Side-chain swaps in an antibody Fv against V-type ATP synthase subunit F

The target was V-type ATP synthase subunit F from Saganbacteria: MSNAAIIGPYQMVLPLKTSGITIFPCNNGVQAEEIFDKIYLSKKFDVVFITEALAADVTEKITGLEDKINIVLIPDHKGSIGLFKERLNGLIKHAIGAIGT

The starting Fv, with its heavy chain (HC) and light chain (LC) each numbered sequentially: VH: QVQLVQSGAEVKKPGSSVKVSCKASGGSIYNIAIGWVRQAPGQGLEWVGSVSPKRGTINYARKFQGRVTITADKSSNIAYMELTSLRFEDTAVYYCARQISLIAPGNPNNRILVMDVWGQGTTVTVSS VL: QSALTQPPSASGSPGQSVTISCTGTYNDVGSDNYVSWYQQHAGKVPKLMIFEVSKRPSGVPDRFSGSKSGNTASLTVSGLQAEDEADYYCSSTSSDGTELVFGGGTKLTVL

In silico complex, binder last:
Amino acid sequence: MSNAAIIGPYQMVLPLKTSGITIFPCNNGVQAEEIFDKIYLSKKFDVVFITEALAADVTEKITGLEDKINIVLIPDHKGSIGLFKERLNGLIKHAIGAIGT
Amino acid sequence: QVQLVQSGAEVKKPGSSVKVSCKASGGSIYNIAIGWVRQAPGQGLEWVGSVSPKRGTINYARKFQGRVTITADKSSNIAYMELTSLRFEDTAVYYCARQISLIAPGNPNNRILVMDVWGQGTTVTVSS
Amino acid sequence: QSALTQPPSASGSPGQSVTISCTGTYNDVGSDNYVSWYQQHAGKVPKLMIFEVSKRPSGVPDRFSGSKSGNTASLTVSGLQAEDEADYYCSSTSSDGTELVFGGGTKLTVL
């Protein structure tokens, strides 16, 4: 079974809590770096999703981890939160299947 | 993979100072917080202080405030710990380590400090 | 200022379980703080064994486990092996998040 995590703003990631994905609510790049360090220490996740705006704040951290952790950038929220949530959940489930559990 | 290599053993007289180096490889010291820990013979671990160049922060344990200076040099990729006014009680092994700040569960403003990558240690002996 | 109290020694026979305690104040170990554990073999550098009370870094065997109750954190080593003979240190973070604090250490002997 694939273990997956997602790093993103609280309102975006909270609805995914029941999808079998570990959520890491995150307000800024400093917190995102600290979350990546926790994930790297345990190495218990096969894939880590991060929203594009947060990823832009931590580009060097992501580059240093790309050969060790499968990191997938996902789009930020841009409108109706319900439709975005359904679309995001679908992209995450598809990406987990494609990465190979 | 980050690795930390420290300078060699030092023998110093009381009242002098020592400057221990810690060279990082496999990553830039700018992106690494370096913590310092000492261990006197037969004793436990004692945190001395840390530097985080990217965040611009330096912290010292109260016991060492006024005698210790911790710095990092981005161009050489070396962190330093200098301890002045040496006493016999400062005889110890001095370790540098990557000190990382982890986000606490349930409160993203709380921090958990850990040290996951350690240098080999530098023995400092204070002797007349 | 906080102190973390550990027993100075602990022992067990091969295959047994041993628990090492780490007691502090509410602010050192209680609901808002998280204890880590380090192993140090004689003459060697310390190694992070547990973080966030109960999490294991990659490569640490699952016979090392951590827990917390009240103001006491515990490290349990199950299925004791000879190589588990070492000093064990708990640590916590100061309330302002800037300083790391170690316990006094526990020498674990495998009989």
């Amino acid at each position: 079974m694939s273990n997956a995590a997602i790093i993103g703003p609280y309102q975006m990631v909270l609805p995914l809590k029941t999808s079998g994905i570990t959520i890491f609510p995150c307000n800024n790049g400093v917190q995102a770096e600290e979350i990546f360090d926790k994930i790297y220490l345990s190495k218990k996740f096969d894939v880590v999703f991060i929203t594009e705006a947060l990823a832009a704040d931590v580009t060097e951290k992501i580059t240093g981890l790309e050969d060790k952790i499968n990191i997938v950038l996902i789009p930020d929220h841009k409108g109706s939160i319900g439709l975005f949530k359904e679309r995001l959940n679908g992209l995450i489930k598809h990406a987990i299947g494609a990465i190979g559990t | 993979q980050v690795q930390l290599v420290q300078s060699g053993a030092e023998v110093k007289k009381p009242g002098s100072s020592v400057k221990v180096s810690c060279k990082a490889s496999g990553g830039s010291i700018y992106n690494i917080a370096i913590g310092w820990v000492r261990q006197a013979p037969g004793q436990g671990l004692e945190w001395v202080g840390s530097v985080s160049p990217k965040r611009g922060t330096i912290n010292y344990a109260r016991k060492f405030q006024g005698r210790v200076t911790i710095t990092a040099d981005k161009s050489s990729n070396i962190a330093y710990m200098e301890l002045t006014s040496l006493r016999f009680e400062d005889t110890a092994v001095y370790y540098c380590a990557r000190q990382i700040s982890l986000i606490a569960p349930g409160n993203p403003n709380n921090r958990i400090l850990v040290m996951d990558v350690w240098g080999q240690g530098t023995t400092v002996t204070v002797s007349s | 200022q906080s102190a973390l109290t550990q027993p100075p020694s602990a022992s067990g026979s091969p295959g047994q379980s041993v628990t090492i305690s780490c007691t502090g104040t509410y602010n050192d170990v209680g609901s808002d703080n998280y204890v880590s554990w380090y192993q140090q073999h004689a003459g060697k550098v310390p190694k992070l064994m547990i973080f966030e009370v109960s999490k294991r870094p990659s490569g640490v065997p699952d016979r090392f486990s951590g827990s917390k109750s009240g103001n006491t954190a515990s490290l349990t080593v199950s299925g004791l092996q000879a190589e588990d003979e070492a000093d064990y240190y708990c640590s916590s973070t100061s309330s302002d998040g800037t300083e790391l604090v170690f316990g006094g250490g526990t020498k674990l002997t495998v009989l």

All structures and changes in binding described here came from prediction, not from measurement.

The first trial, HC I103V + LC F51Y, was predicted to weaken binding. In the starting design, HC Ile103 in CDR-H3 packed against target Gln31 and Ile35 and hydrogen bonded through its backbone to target Lys38, while LC Phe51, a framework residue, lay against target Leu41 and Ser42. Valine shortened the first side chain and tyrosine added a hydroxyl to the second. The variant could not be placed reliably on the target, and either swap might have been responsible. The starting design remained the template, the best design so far, on which the next trial was built.

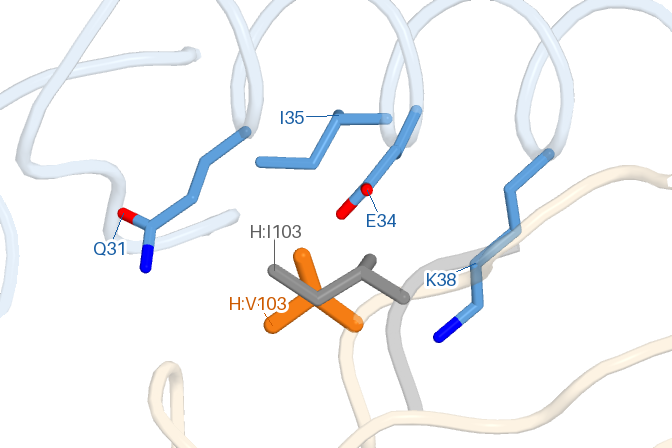
HC I103V near target Gln31, Glu34, Ile35 and Lys38, with the old side chain in gray, the new one in orange and target residues in blue. Throughout, dashed lines are the polar contacts of just the one model drawn; some don't hold up in repeat predictions, and the text doesn't count them.

With HC I103F + LC E52F, predicted affinity fell. The HC swap put a bulky ring where isoleucine had fitted against the helical surface of the target. The LC swap, in CDR-L2, removed the carboxylate that had formed a salt bridge with target Lys38. Crowding and a lost charge pair were both plausible causes, but the modelled binding mode was too uncertain to tell them apart. Neither swap was kept.

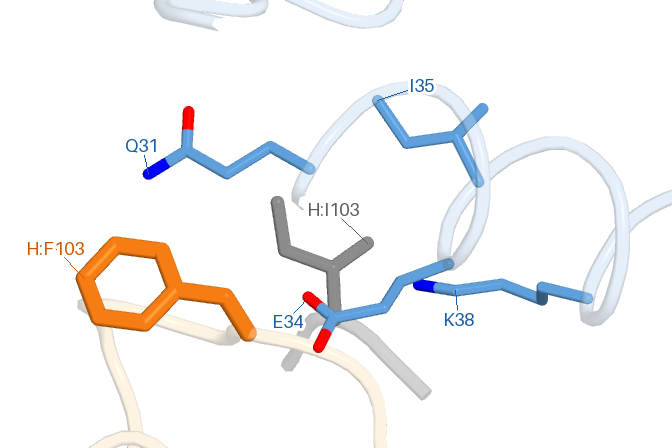
HC I103F, with the variant laid onto the earlier design's pose, near target Gln31, Glu34, Ile35 and Lys38.

HC P105S + LC L100I was predicted to be beneficial. HC Pro105 in CDR-H3 had only grazed target Lys38, whereas serine hydrogen bonded to it. LC position 100, in CDR-L3, had no lasting contact with the target as either leucine or isoleucine. Elsewhere, HC Asp116 lost its packing on target Leu41, and LC Lys55 came close to the like charge of target Lys38. The new hydrogen bond was the most visible explanation for the gain, although the two swaps were not tested separately. Both went into the template.

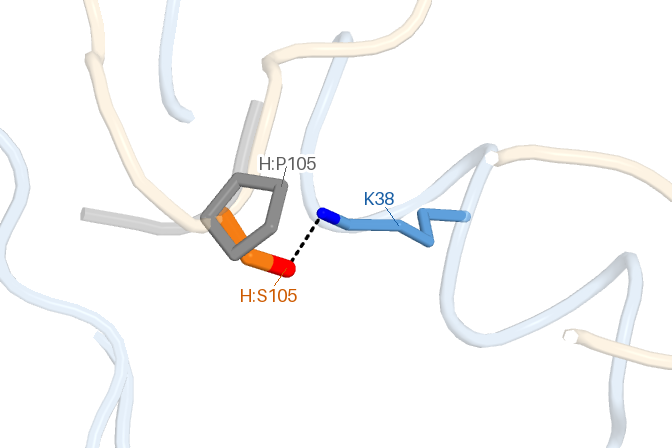
HC P105S beside target Lys38.

The calculation favored LC K55Q. The lysine at this CDR-L2 position had held a positive charge near target Lys38. Glutamine removed that charge and made a hydrogen bond to target Lys44, in the loop following the helix. A neutral amide can accept a hydrogen bond from a lysine without repelling it, so the swap probably helped both by easing repulsion and by adding a polar contact. It was carried forward.

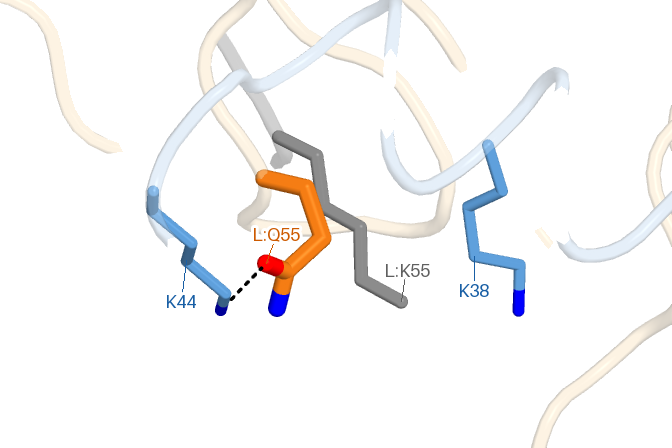
LC K55Q with target Lys38 and Lys44.

Predicted affinity dropped sharply with HC L102E. HC Leu102, in CDR-H3, had packed against target Asp37 and Lys38, and the glutamate variant gave no trustworthy model of the complex. An acid next to a lysine can look attractive, but this one would also have been near target Asp37. Charged side chains have nonpolar carbons that make a useful packing surface, and the likely problem was replacing a hydrophobic partner for that surface with a carboxylate close to another carboxylate. The template kept its leucine.

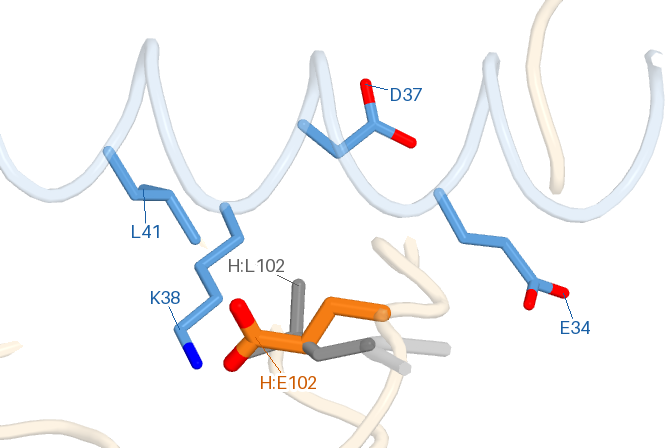
HC L102E among target Glu34, Asp37, Lys38 and Leu41.

HC A104D + LC S58Y was predicted to be neutral. Aspartate at HC 104 in CDR-H3, like the alanine before it, made only marginal contact with target Lys38, so the added charge found no salt bridge. At LC 58 in CDR-L2, tyrosine did what serine had done, packing on target Lys43 and forming a backbone-to-backbone hydrogen bond with target Leu41. A main-chain bond can survive a large change of side chain, which may be why the ring mattered so little. The template stayed as it was.

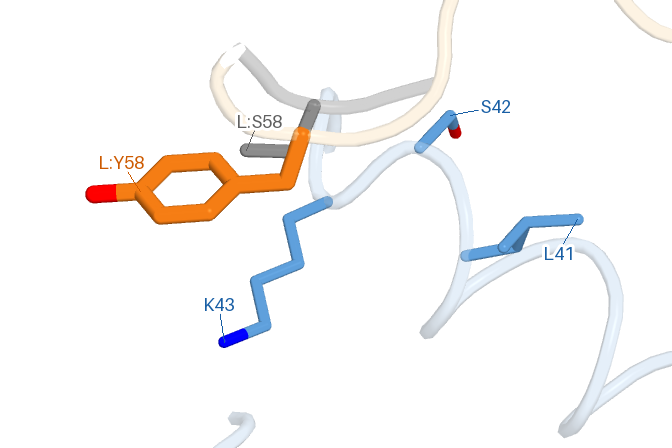
LC S58Y with target Leu41, Ser42 and Lys43.

HC L102F left predicted affinity about where it was. Phenylalanine still packed on target Lys38, but lay against target Glu34 in place of Asp37. Its neighbors adjusted: HC Arg55 in CDR-H2 switched its salt bridge from target Glu34 to Glu33, HC Ser101 lost a hydrogen bond to Glu34, HC Ile103 left target Gln31, and HC Asp116 regained target Leu41. These changes apparently canceled out. Set beside the glutamate result, this suggested that hydrophobic character mattered more at HC 102 than exact shape. The swap was not adopted.

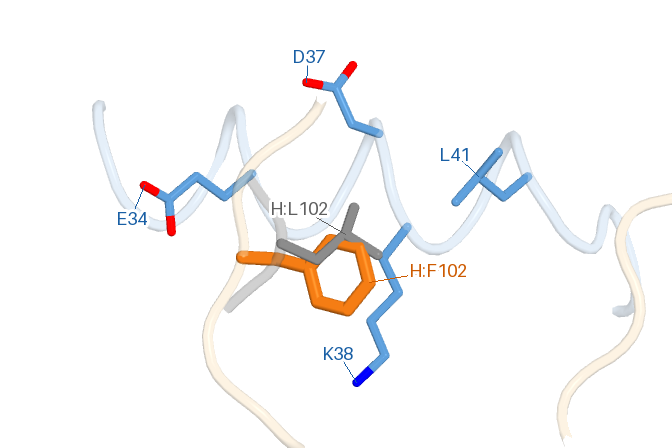
HC L102F among target Glu34, Asp37, Lys38 and Leu41.

LC F51P was strongly disfavored by the calculation. In the template, the LC Phe51 ring spanned target Lys38, Leu41 and Ser42, and with proline there the complex could not be modelled with confidence. Proline has far less reach and also constrains the backbone, so it may have both stripped away the packing and disturbed the framework leading into CDR-L2. Phenylalanine stayed.

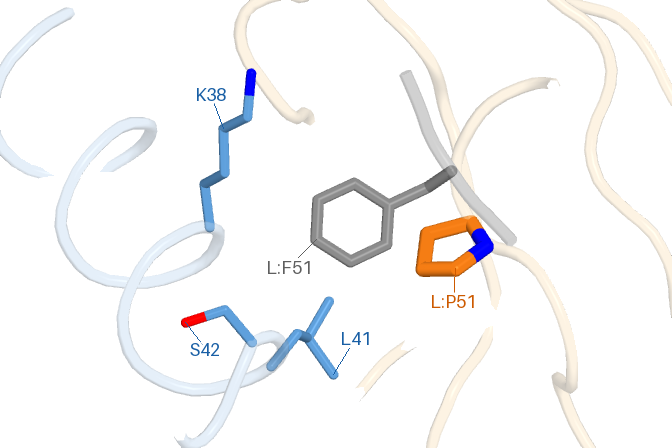
LC F51P facing target Lys38, Leu41 and Ser42.

HC I103P was predicted to strengthen binding. Isoleucine had been packing on target Gln31, Glu34 and Ile35. Proline gave up Gln31, kept Glu34 and Ile35, and added packing on target Lys38 while preserving the backbone hydrogen bond to that residue. HC Ser101 lost its hydrogen bond to target Glu34, evidently at a tolerable cost. The compact ring may have fitted the helix more closely and held CDR-H3 in a suitable shape. Coming after LC F51P, it showed how much the effect of a proline depends on its surroundings. This variant became the template.

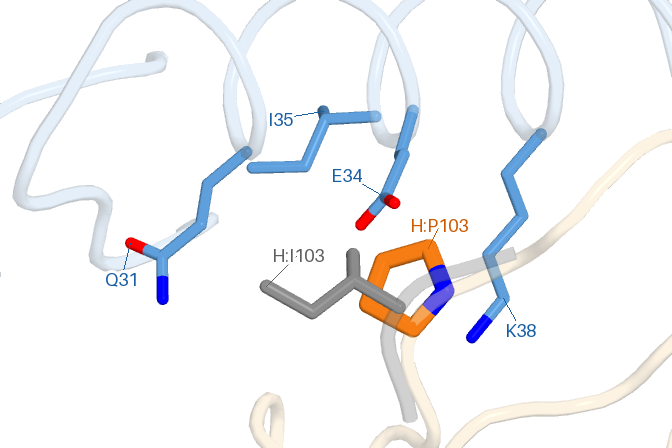
HC I103P against target Gln31, Glu34, Ile35 and Lys38.

The calculation was indifferent to HC S105E + HC R111A. Glutamate at HC 105 lost the serine's hydrogen bond and merely brushed target Lys38, despite its opposite charge. Alanine at HC 111, also in CDR-H3, lost the arginine's salt bridge to target Glu34 and made no stable contact. The contacts did not explain why these losses cost so little. The bonds may have been worth less than they looked, or the swaps may have offset each other. Neither was carried forward.

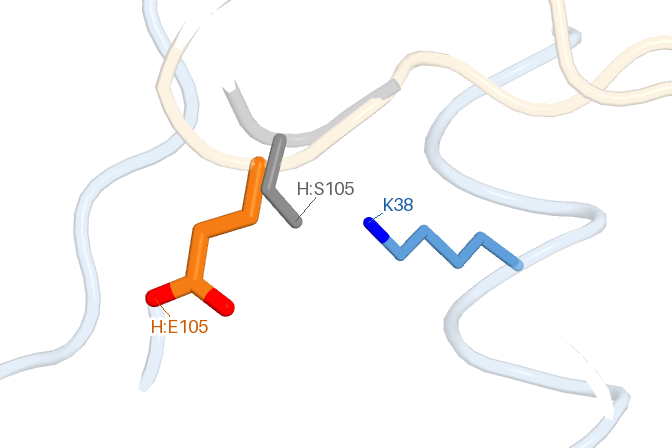
HC S105E beside target Lys38.

LC F51V was predicted to diminish binding. Valine still packed on target Leu41, but no longer reached target Lys38 or Ser42 as phenylalanine had. Being hydrophobic was apparently not enough here, and the side chain also needed the breadth to cover the patch. The template was unchanged.

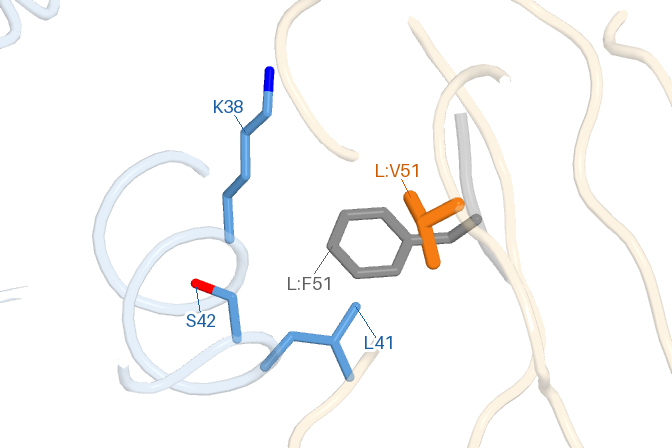
LC F51V facing target Lys38, Leu41 and Ser42.

For LC R56L, the prediction was essentially no change in binding. Arginine and leucine at this CDR-L2 position both made only glancing contact with target Ser42. Removing a positive charge had been favored next door at LC 55, but that lysine had been close to target Lys38, and LC Arg56 showed no such conflict to relieve. The arginine was retained.

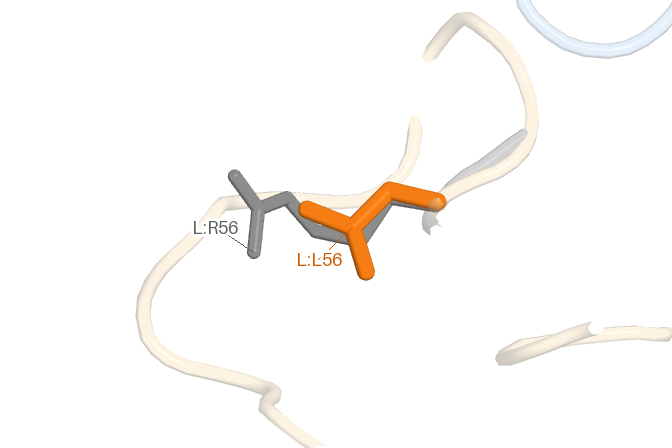
LC R56L, with no target residue close enough to be drawn.

HC L102M + HC P103G was predicted to be deleterious. Methionine kept the packing on target Lys38 but lost target Asp37, which HC Ile100 picked up. Glycine kept the backbone hydrogen bond to Lys38 but lost all of the proline's packing on target Glu34, Ile35 and Lys38. Less packing and a more flexible loop were reasonable explanations, though the cost could not be divided between the swaps. The backbone bond was not enough to rescue the pair, and both were dropped.

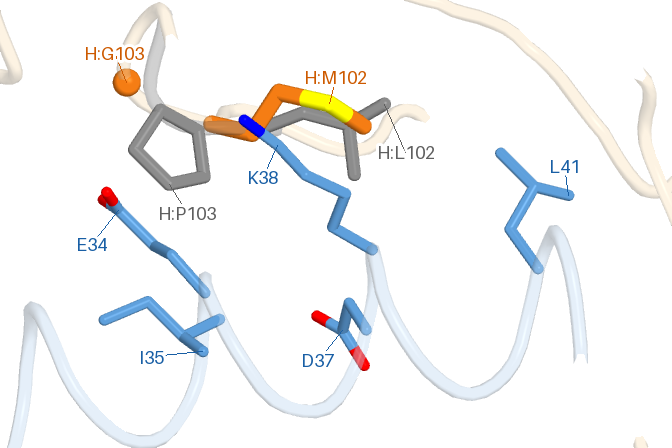
HC L102M + HC P103G with target Glu34, Ile35, Asp37, Lys38 and Leu41.

LC F51N brought a large fall in predicted affinity. Like valine, asparagine kept contact with target Leu41 and lost target Lys38 and Ser42, yet it fared worse. The likely difference was polarity, since an amide pressed against a leucine gives up water without gaining a hydrogen-bond partner. Taken together, the swaps at LC 51 pointed to a need for a broad, nonpolar side chain, and phenylalanine remained in the template.

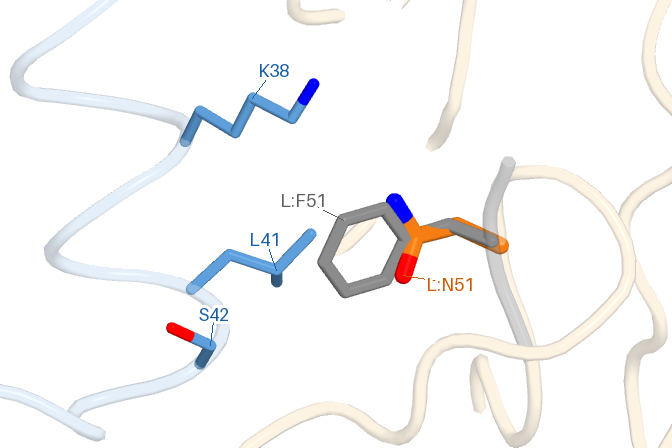
LC F51N facing target Lys38, Leu41 and Ser42.

HC I100L + HC S101R was predicted to boost binding. In the template, both of these CDR-H3 residues had only a faint hold on the target, HC Ile100 on Asp37 and Leu41 and HC Ser101 on Glu34. Leucine, which branches farther from the backbone, packed on target Asp37, and arginine reached target Glu34 to form a salt bridge. Each swap turned a marginal contact into a definite one, so either or both could have supplied the gain. The pair joined the template.

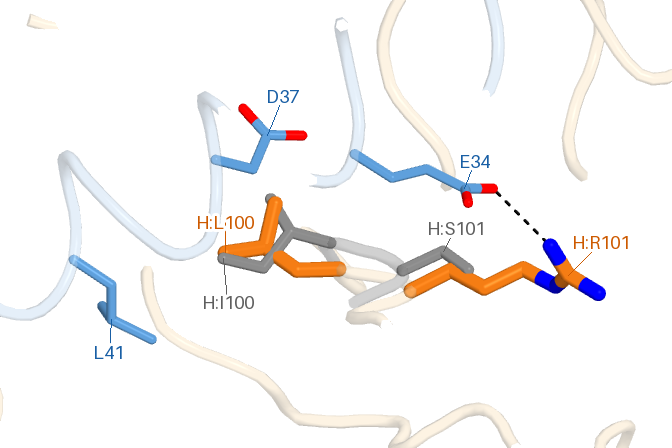
HC I100L + HC S101R with target Glu34, Asp37 and Leu41.

Predicted affinity held steady with LC P57V. Proline at this CDR-L2 position packed on target Leu41, and valine did the same. A small nonpolar side chain seemed sufficient, with no sign that the proline's rigidity was needed. With nothing gained, the template kept proline.

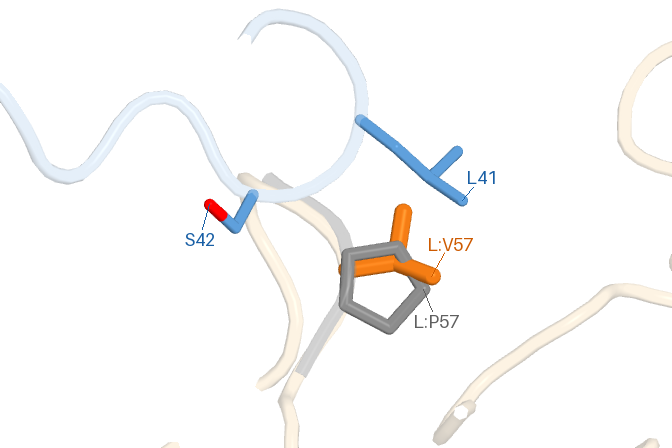
LC P57V near target Leu41 and Ser42.

HC P53L + HC M115L was predicted to have no appreciable effect. Neither HC 53 in CDR-H2 nor HC 115 in CDR-H3 made persistent contact with the target, before or after the swaps. Belonging to a CDR did not make them interface residues, and they were left as they had been.

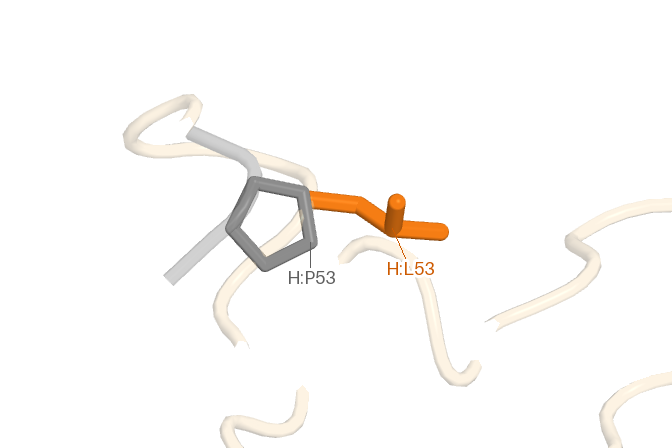
HC P53L, with no target residue near enough to be drawn.

The best design overall was the template that came out of the HC I100L + HC S101R trial. It carried HC I100L + S101R + I103P + P105S and LC K55Q + L100I, and was predicted to bind far better than the starting Fv, although confidence in its modelled interface was only moderate.

Its sequence was: VH: QVQLVQSGAEVKKPGSSVKVSCKASGGSIYNIAIGWVRQAPGQGLEWVGSVSPKRGTINYARKFQGRVTITADKSSNIAYMELTSLRFEDTAVYYCARQLRLPASGNPNNRILVMDVWGQGTTVTVSS VL: QSALTQPPSASGSPGQSVTISCTGTYNDVGSDNYVSWYQQHAGKVPKLMIFEVSQRPSGVPDRFSGSKSGNTASLTVSGLQAEDEADYYCSSTSSDGTEIVFGGGTKLTVL

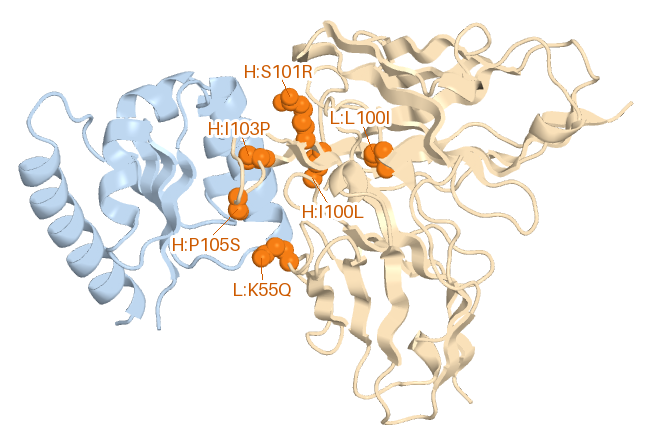
The whole final complex, with the target in pale blue, the binder in pale orange and the side chains that differ from the start as orange spheres.

Overall, the predictions favored a binder that matched the changing chemistry along the target's helical stretch from Gln31 to Ser42 and the loop just after it. On the acidic side they favored positive residues, with HC Lys54 paired to target Glu33 and HC Arg55, Arg101 and Arg111 around target Glu34, though HC Arg111 was dispensable in the one pair that tested it. In the middle they favored close nonpolar packing: leucine at HC 100 against target Asp37, leucine or phenylalanine at HC 102, and proline at HC 103 against target Glu34, Ile35 and Lys38. Around the target's lysines they favored well-placed polar partners, with HC Ser105 and LC Glu52 at Lys38 and neutral LC Gln55 at Lys44. Target Leu41 was best served by the broad ring of LC Phe51, alongside LC Leu48, a small nonpolar residue at LC 57 and the backbone of LC 58.

The things to avoid, by these calculations, were a smaller or polar residue at LC 51, an acid at HC 102 and a lysine at LC 55. Valine, phenylalanine and glycine at HC 103 and the loss of LC Glu52 were also suspect, though each appeared only in a disfavored pair. Acids that merely came near target Lys38, and swaps at positions with little contact to gain, offered no predicted benefit.